The target was an acyl carrier protein from Pseudorhodoplanes sp.

Target sequence: MALLRIALALLVTCTVARSATSLSVAGCQGAVTGLIADHFDVENPKVVPRANLEKDLGADDLDQVELVLAMEELFKIEIPDDEADRLKTVGDMVAFANRNAKTGCR

Starting nanobody, numbered sequentially along the chain: QVQLQESGGGLVQAGGSLRLSCAVSGIIGTFEPAYWYRQAPGKQRELVAIITRTGLTGYADSAKGRFTISRDNTKNTVYLQMDNLKPEDTAVYYCNARVSGVDYWGQGTQVTVSS

All structures and outcomes here are computed predictions, and none was measured in the lab.

## Trial 1: I50T and L56M

Summary for I50T with L56M: a large predicted setback. In the starting binder's CDR2, I50 had packed against the target's L62, V65 and E66, and L56 against its V65 and V68. The variant could not be placed reliably on the target. A smaller, polar threonine may have covered that largely hydrophobic patch poorly, but the two substitutions were not separated. The starting design remained the parent sequence.

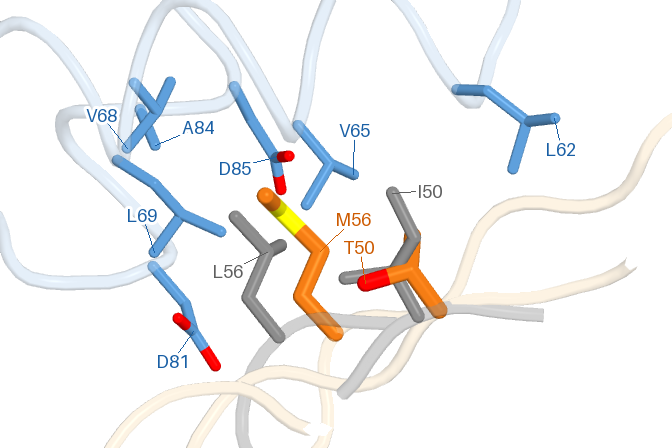
I50T and L56M near target L62, V65, V68, L69 and D81, with old side chains in gray, new ones in orange and target residues in blue. The close-ups each come from a single predicted structure, whose polar contacts are dashed; the discussion ignores those that don't recur across predictions.

## Trial 2: R98H

The predicted interaction between the target and the R98H variant was essentially unaffected. R98 in CDR3 had formed a salt bridge with target E73, whereas histidine made no consistent contact. That bridge apparently contributed little, and the parent sequence was kept.

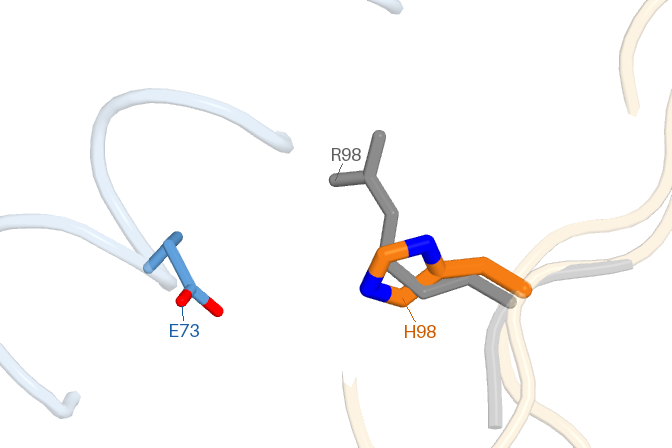
R98H beside target E73.

## Trial 3: L56R

What L56R did to predicted binding was leave it about as it was. Position 56 gave up the target's V65 and V68 to lie against its D81 and form a salt bridge with its D85. Elsewhere, binder I50 lost contact with target E66, and binder R98 lost its bridge to target E73. Gains and losses may have cancelled, and the parent sequence did not change.

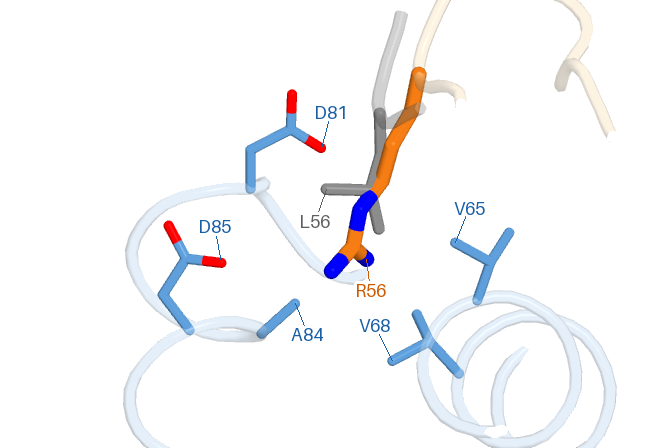
L56R with target V65, V68, D81, A84 and D85.

## Trial 4: T54V and L56K

With T54V and L56K, modelled engagement with the target faded. T54 in CDR2 had hydrogen-bonded to target D81, which a valine side chain cannot do, and lysine put a charge where L56 had made hydrophobic contacts. No dependable pose emerged to show which mattered more, and both were dropped.

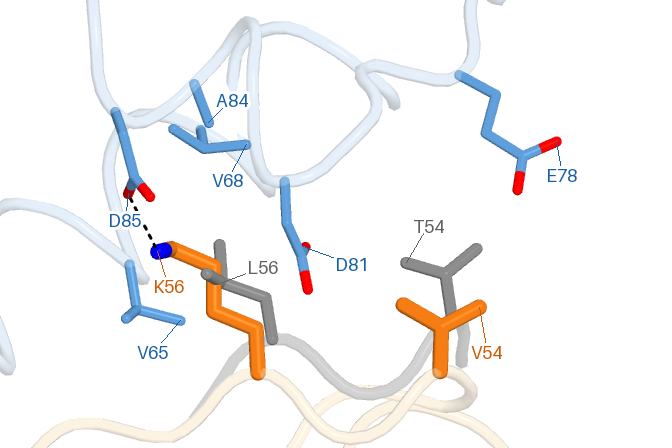
T54V and L56K with target V65, V68, E78, D81 and D85.

## Trial 5: G58K and Y59R

Note on G58K with Y59R: predicted binding went down sharply. In CDR2, G58 had grazed the target's D61, L62 and V65, while Y59 made a backbone hydrogen bond to target D61. Positive charges near an aspartate look attractive, but a long lysine may not have fitted where glycine sat. The variant's placement was too uncertain to check this, and the pair was discarded.

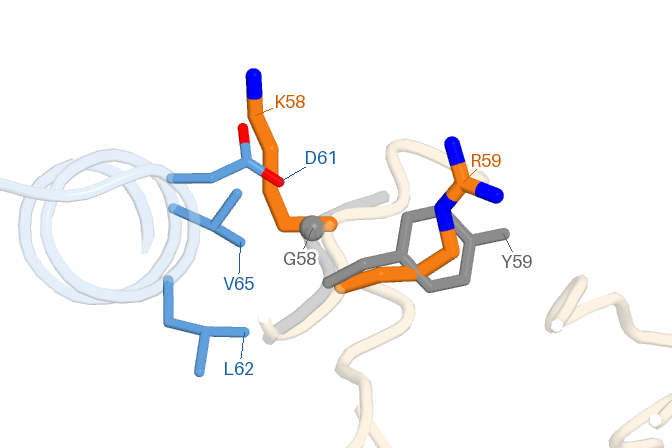
G58K and Y59R laid onto the parent sequence's pose, with target D61, L62 and V65.

## Trial 6: T52Y and Y59F

Predicted affinity after T52Y and Y59F stood far below that of the parent sequence, which was retained. T52 in CDR2 had rested against target L69, and the variant had no convincing bound arrangement. Crowding by the much larger tyrosine is a plausible cause, since phenylalanine at 59 could in principle keep the backbone bond to target D61. However, neither substitution was tried alone.

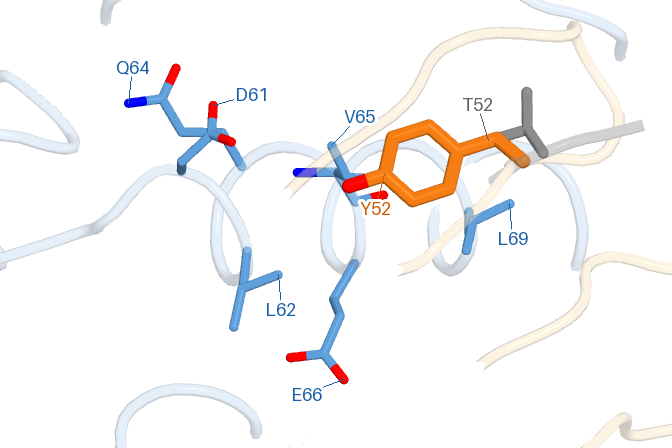
T52Y overlaid on the parent sequence's pose, with target L62, V65, E66 and L69.

## Trial 7: P33Q and T54R

Summary for P33Q with T54R: a predicted improvement. In CDR1, Q33 packed against target L69, as proline had. In place of threonine's hydrogen bond to target D81, R54 formed a salt bridge with target E72 and a hydrogen bond to the backbone of target I79. Its binder neighbour R53 lost a bridge to target E78.

Arginine's reach and charge seem well matched to this acidic area, although glutamine may also have contributed. Both substitutions entered the parent sequence.

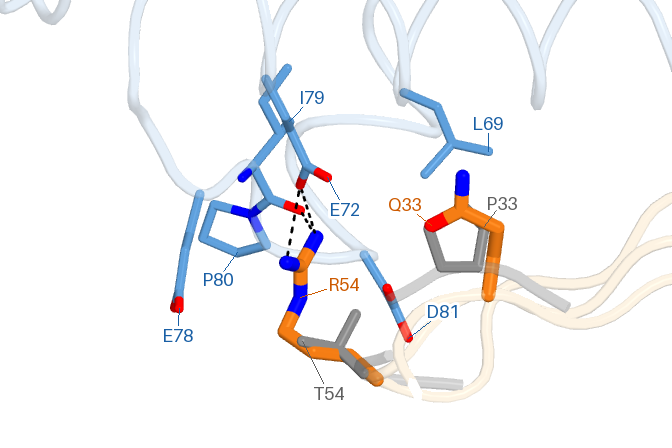
P33Q and T54R with target L69, E72, E78, I79 and D81.

## Trial 8: G58A and R98H

The modelled interaction with the target benefited from G58A and R98H. A58 settled against the target's D61, L62 and V65, which glycine had only brushed, while H98 replaced the salt bridge to target E73 with a marginal contact. In the binder's framework, L47 gained packing against target E66 and K64 gained a salt bridge with target D61. Binder L56 lost its packing against target V65, and binder Y59 its backbone bond to target D61.

Because R98H alone had been neutral on an earlier parent sequence, the likelier explanation is that alanine's methyl group filled a small gap. Both substitutions were carried forward.

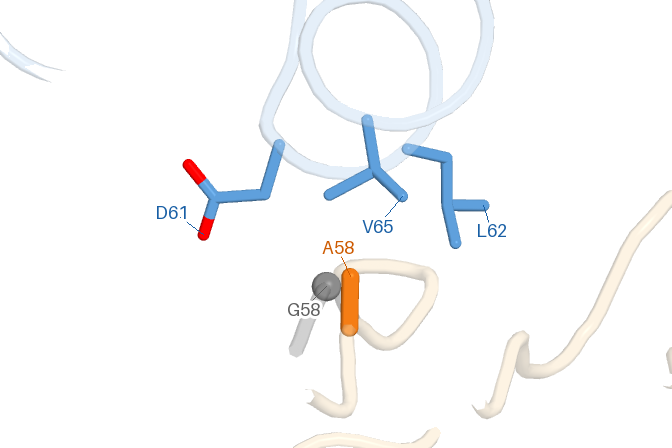
G58A with target D61, L62 and V65.

## Trial 9: Q33Y

What Q33Y did to predicted binding was weaken it greatly. Tyrosine lay against target L69 just as glutamine had, so the contacts do not explain the drop. The parent sequence kept Q33.

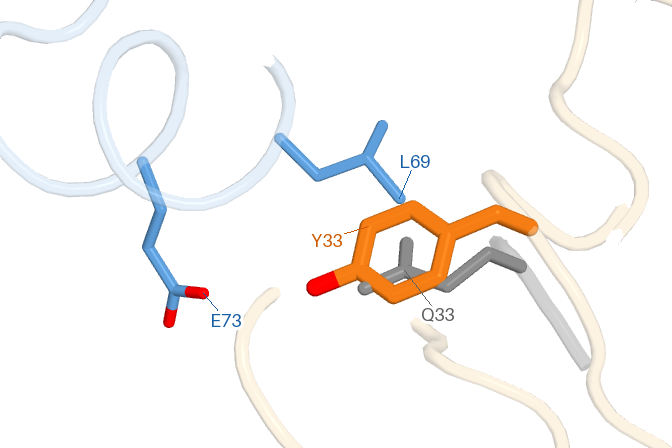
Q33Y with target L69 and E73.

## Trial 10: R54L

The R54L variant's engagement with the target was predicted to fade. In the parent sequence, R54 now formed salt bridges with the target's E72 and D81 and hydrogen-bonded to its I79 backbone. Leucine merely skimmed target E78, although binder L56 picked up packing against target D81. Losing the charged and polar contacts probably outweighed that gain, and R54 stayed.

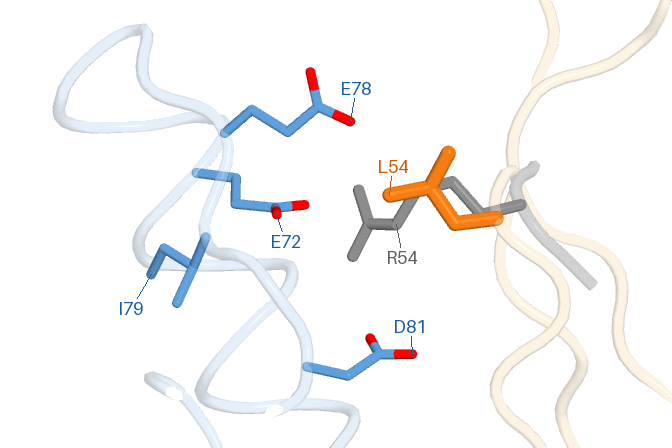
R54L with target E72, E78, I79 and D81.

## Trial 11: Y35G

Note on Y35G: computed binding fell steeply. Y35 in CDR1 had made only glancing contact with target L69, yet the variant could not be positioned with confidence. So little direct contact hardly accounts for the loss. The ring may instead have supported neighbouring binder residues, which glycine could not do. The substitution was rejected.

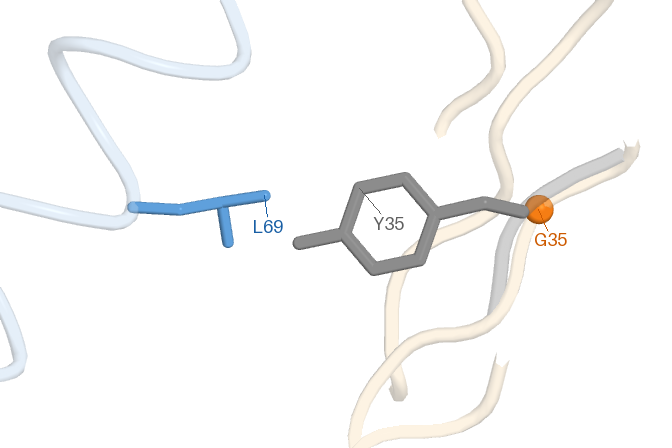
Y35G superimposed on the parent sequence's pose, with target L69.

## Trial 12: R54V and G101L

Expected affinity after R54V and G101L stood far below that of the parent sequence. Valine could not reproduce arginine's polar contacts with the target's E72, D81 and I79. In CDR3, leucine added hydrophobic bulk where G101 had just reached target E73. The result agreed with trial 10, but without a trustworthy pose or single variants the blame could not be divided. Neither substitution was kept.

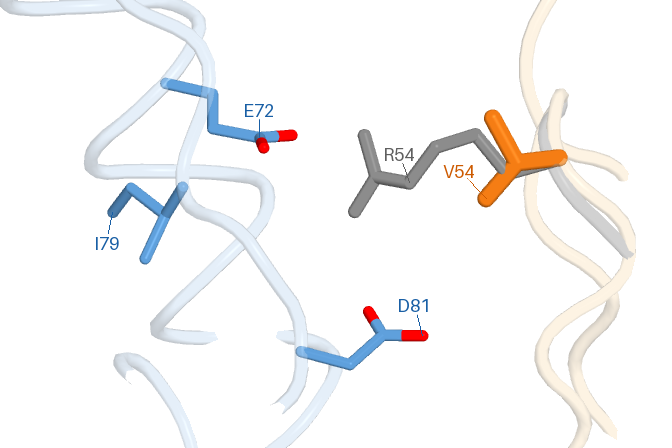
R54V laid onto the parent sequence's pose, with target E72, I79 and D81.

## Trial 13: Y59W and G101E

Summary for Y59W with G101E: a severe setback in the predictions. Binder Y59 had lightly touched the target's D61 and L62, and binder G101 its E73. Glutamate may have been repelled by E73, or tryptophan may have been too large. The variant had no well-defined pose to distinguish these ideas, and the parent sequence was unchanged.

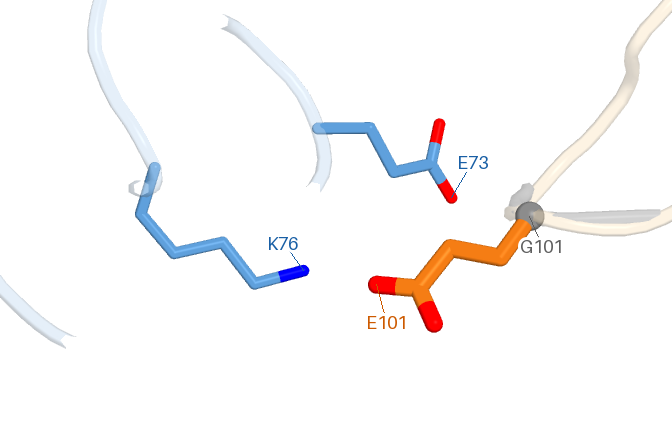
G101E overlaid on the parent sequence's pose, with target E73 and K76.

## Trial 14: I50Y

The predicted interaction between the target and the I50Y variant suffered badly. Isoleucine had fitted against the helical target residues L62, V65 and E66, and no reliable complex was obtained with tyrosine. Together with the threonine variant in trial 1, which also carried another substitution, this suggests a need for a medium-sized hydrophobic side chain. I50 was retained.

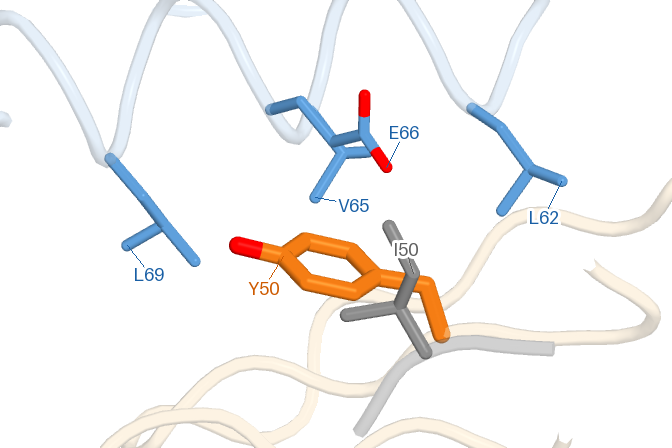
I50Y with target L62, V65, E66 and L69.

## Trial 15: L56R

What L56R did to predicted binding this time was strengthen it. By now, L56 made only faint contact with the target's V65 and D81. Arginine packed against target D81 and formed salt bridges with both it and target D85.

In trial 3, the same substitution had sacrificed real leucine packing along with contacts elsewhere. Here there was little to give up, which may explain the different result. R56 joined the parent sequence.

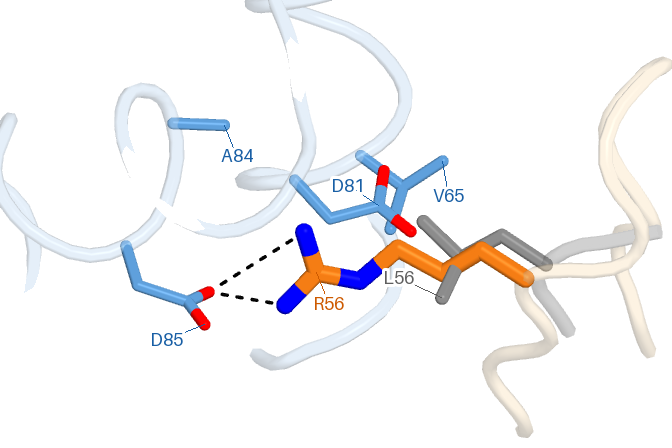
L56R with target V65, D81, A84 and D85.

## Trial 16: Q33Y

The Q33Y variant's modelled engagement faded on this parent sequence too, though the gap was smaller than in trial 9. Both side chains again lay against target L69, leaving no explanation in the contacts. The rigid ring may simply have fitted less well, and Q33 stayed.

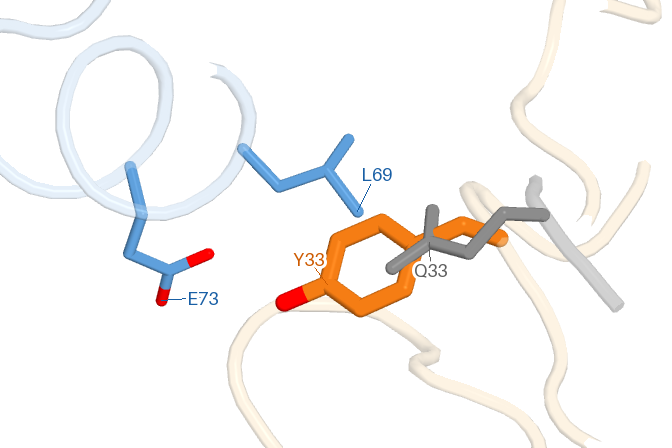
Q33Y beside target L69 and E73.

## Trial 17: H98R and D103N

Note on H98R with D103N: predicted binding stayed roughly put. In this parent sequence H98 hydrogen-bonded to target E73, and arginine turned that into a salt bridge. Neither aspartate nor asparagine at CDR3 position 103 made lasting contact with the target. As in trial 2, the bridge seemed to offer no clear advantage, and the pair was not adopted.

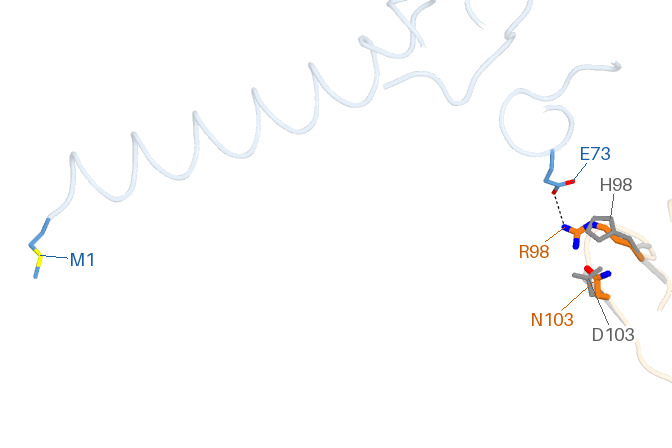
H98R and D103N with target M1 and E73.

## The best design and what the predictions favor

The best design came from trial 15 and carried P33Q, T54R, L56R, G58A and R98H. It was predicted to bind far better than the starting nanobody, with a confidently modelled interface.

Final sequence: QVQLQESGGGLVQAGGSLRLSCAVSGIIGTFEQAYWYRQAPGKQRELVAIITRRGRTAYADSAKGRFTISRDNTKNTVYLQMDNLKPEDTAVYYCNAHVSGVDYWGQGTQVTVSS

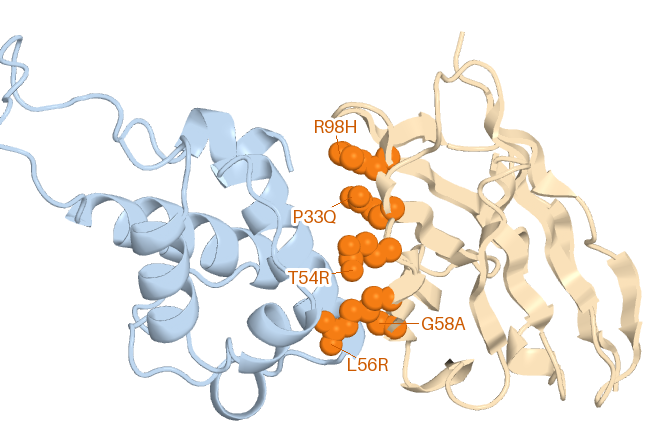
The whole final complex, with the target in pale blue, the binder in pale orange and side chains that differ from the start as orange spheres.

The predictions favor close packing against the target's helical L62, V65, E66 and L69. On the binder, that means aliphatic side chains at L47 and I50, a small alanine at 58, and glutamine rather than tyrosine at 33. Binder Y35 also appears worth preserving despite its slight direct contact.

Around that patch, they favor positive side chains that can reach the target's acidic residues: binder R56 for target D81 and D85, and binder K64 for target D61. Arginine is also preferred to leucine at 54, although its earlier salt bridges were not among the final design's main contacts. At binder position 98, facing target E73, histidine and arginine serve about equally well.

The clearest things to avoid in the binder are tyrosine at 33 or 50, glycine at 35, and a hydrophobic replacement for R54. Bulky residues at 52, 58 or 101, threonine at 50 and replacements for Y59 also look unfavorable in the predictions, though that evidence came only from paired substitutions.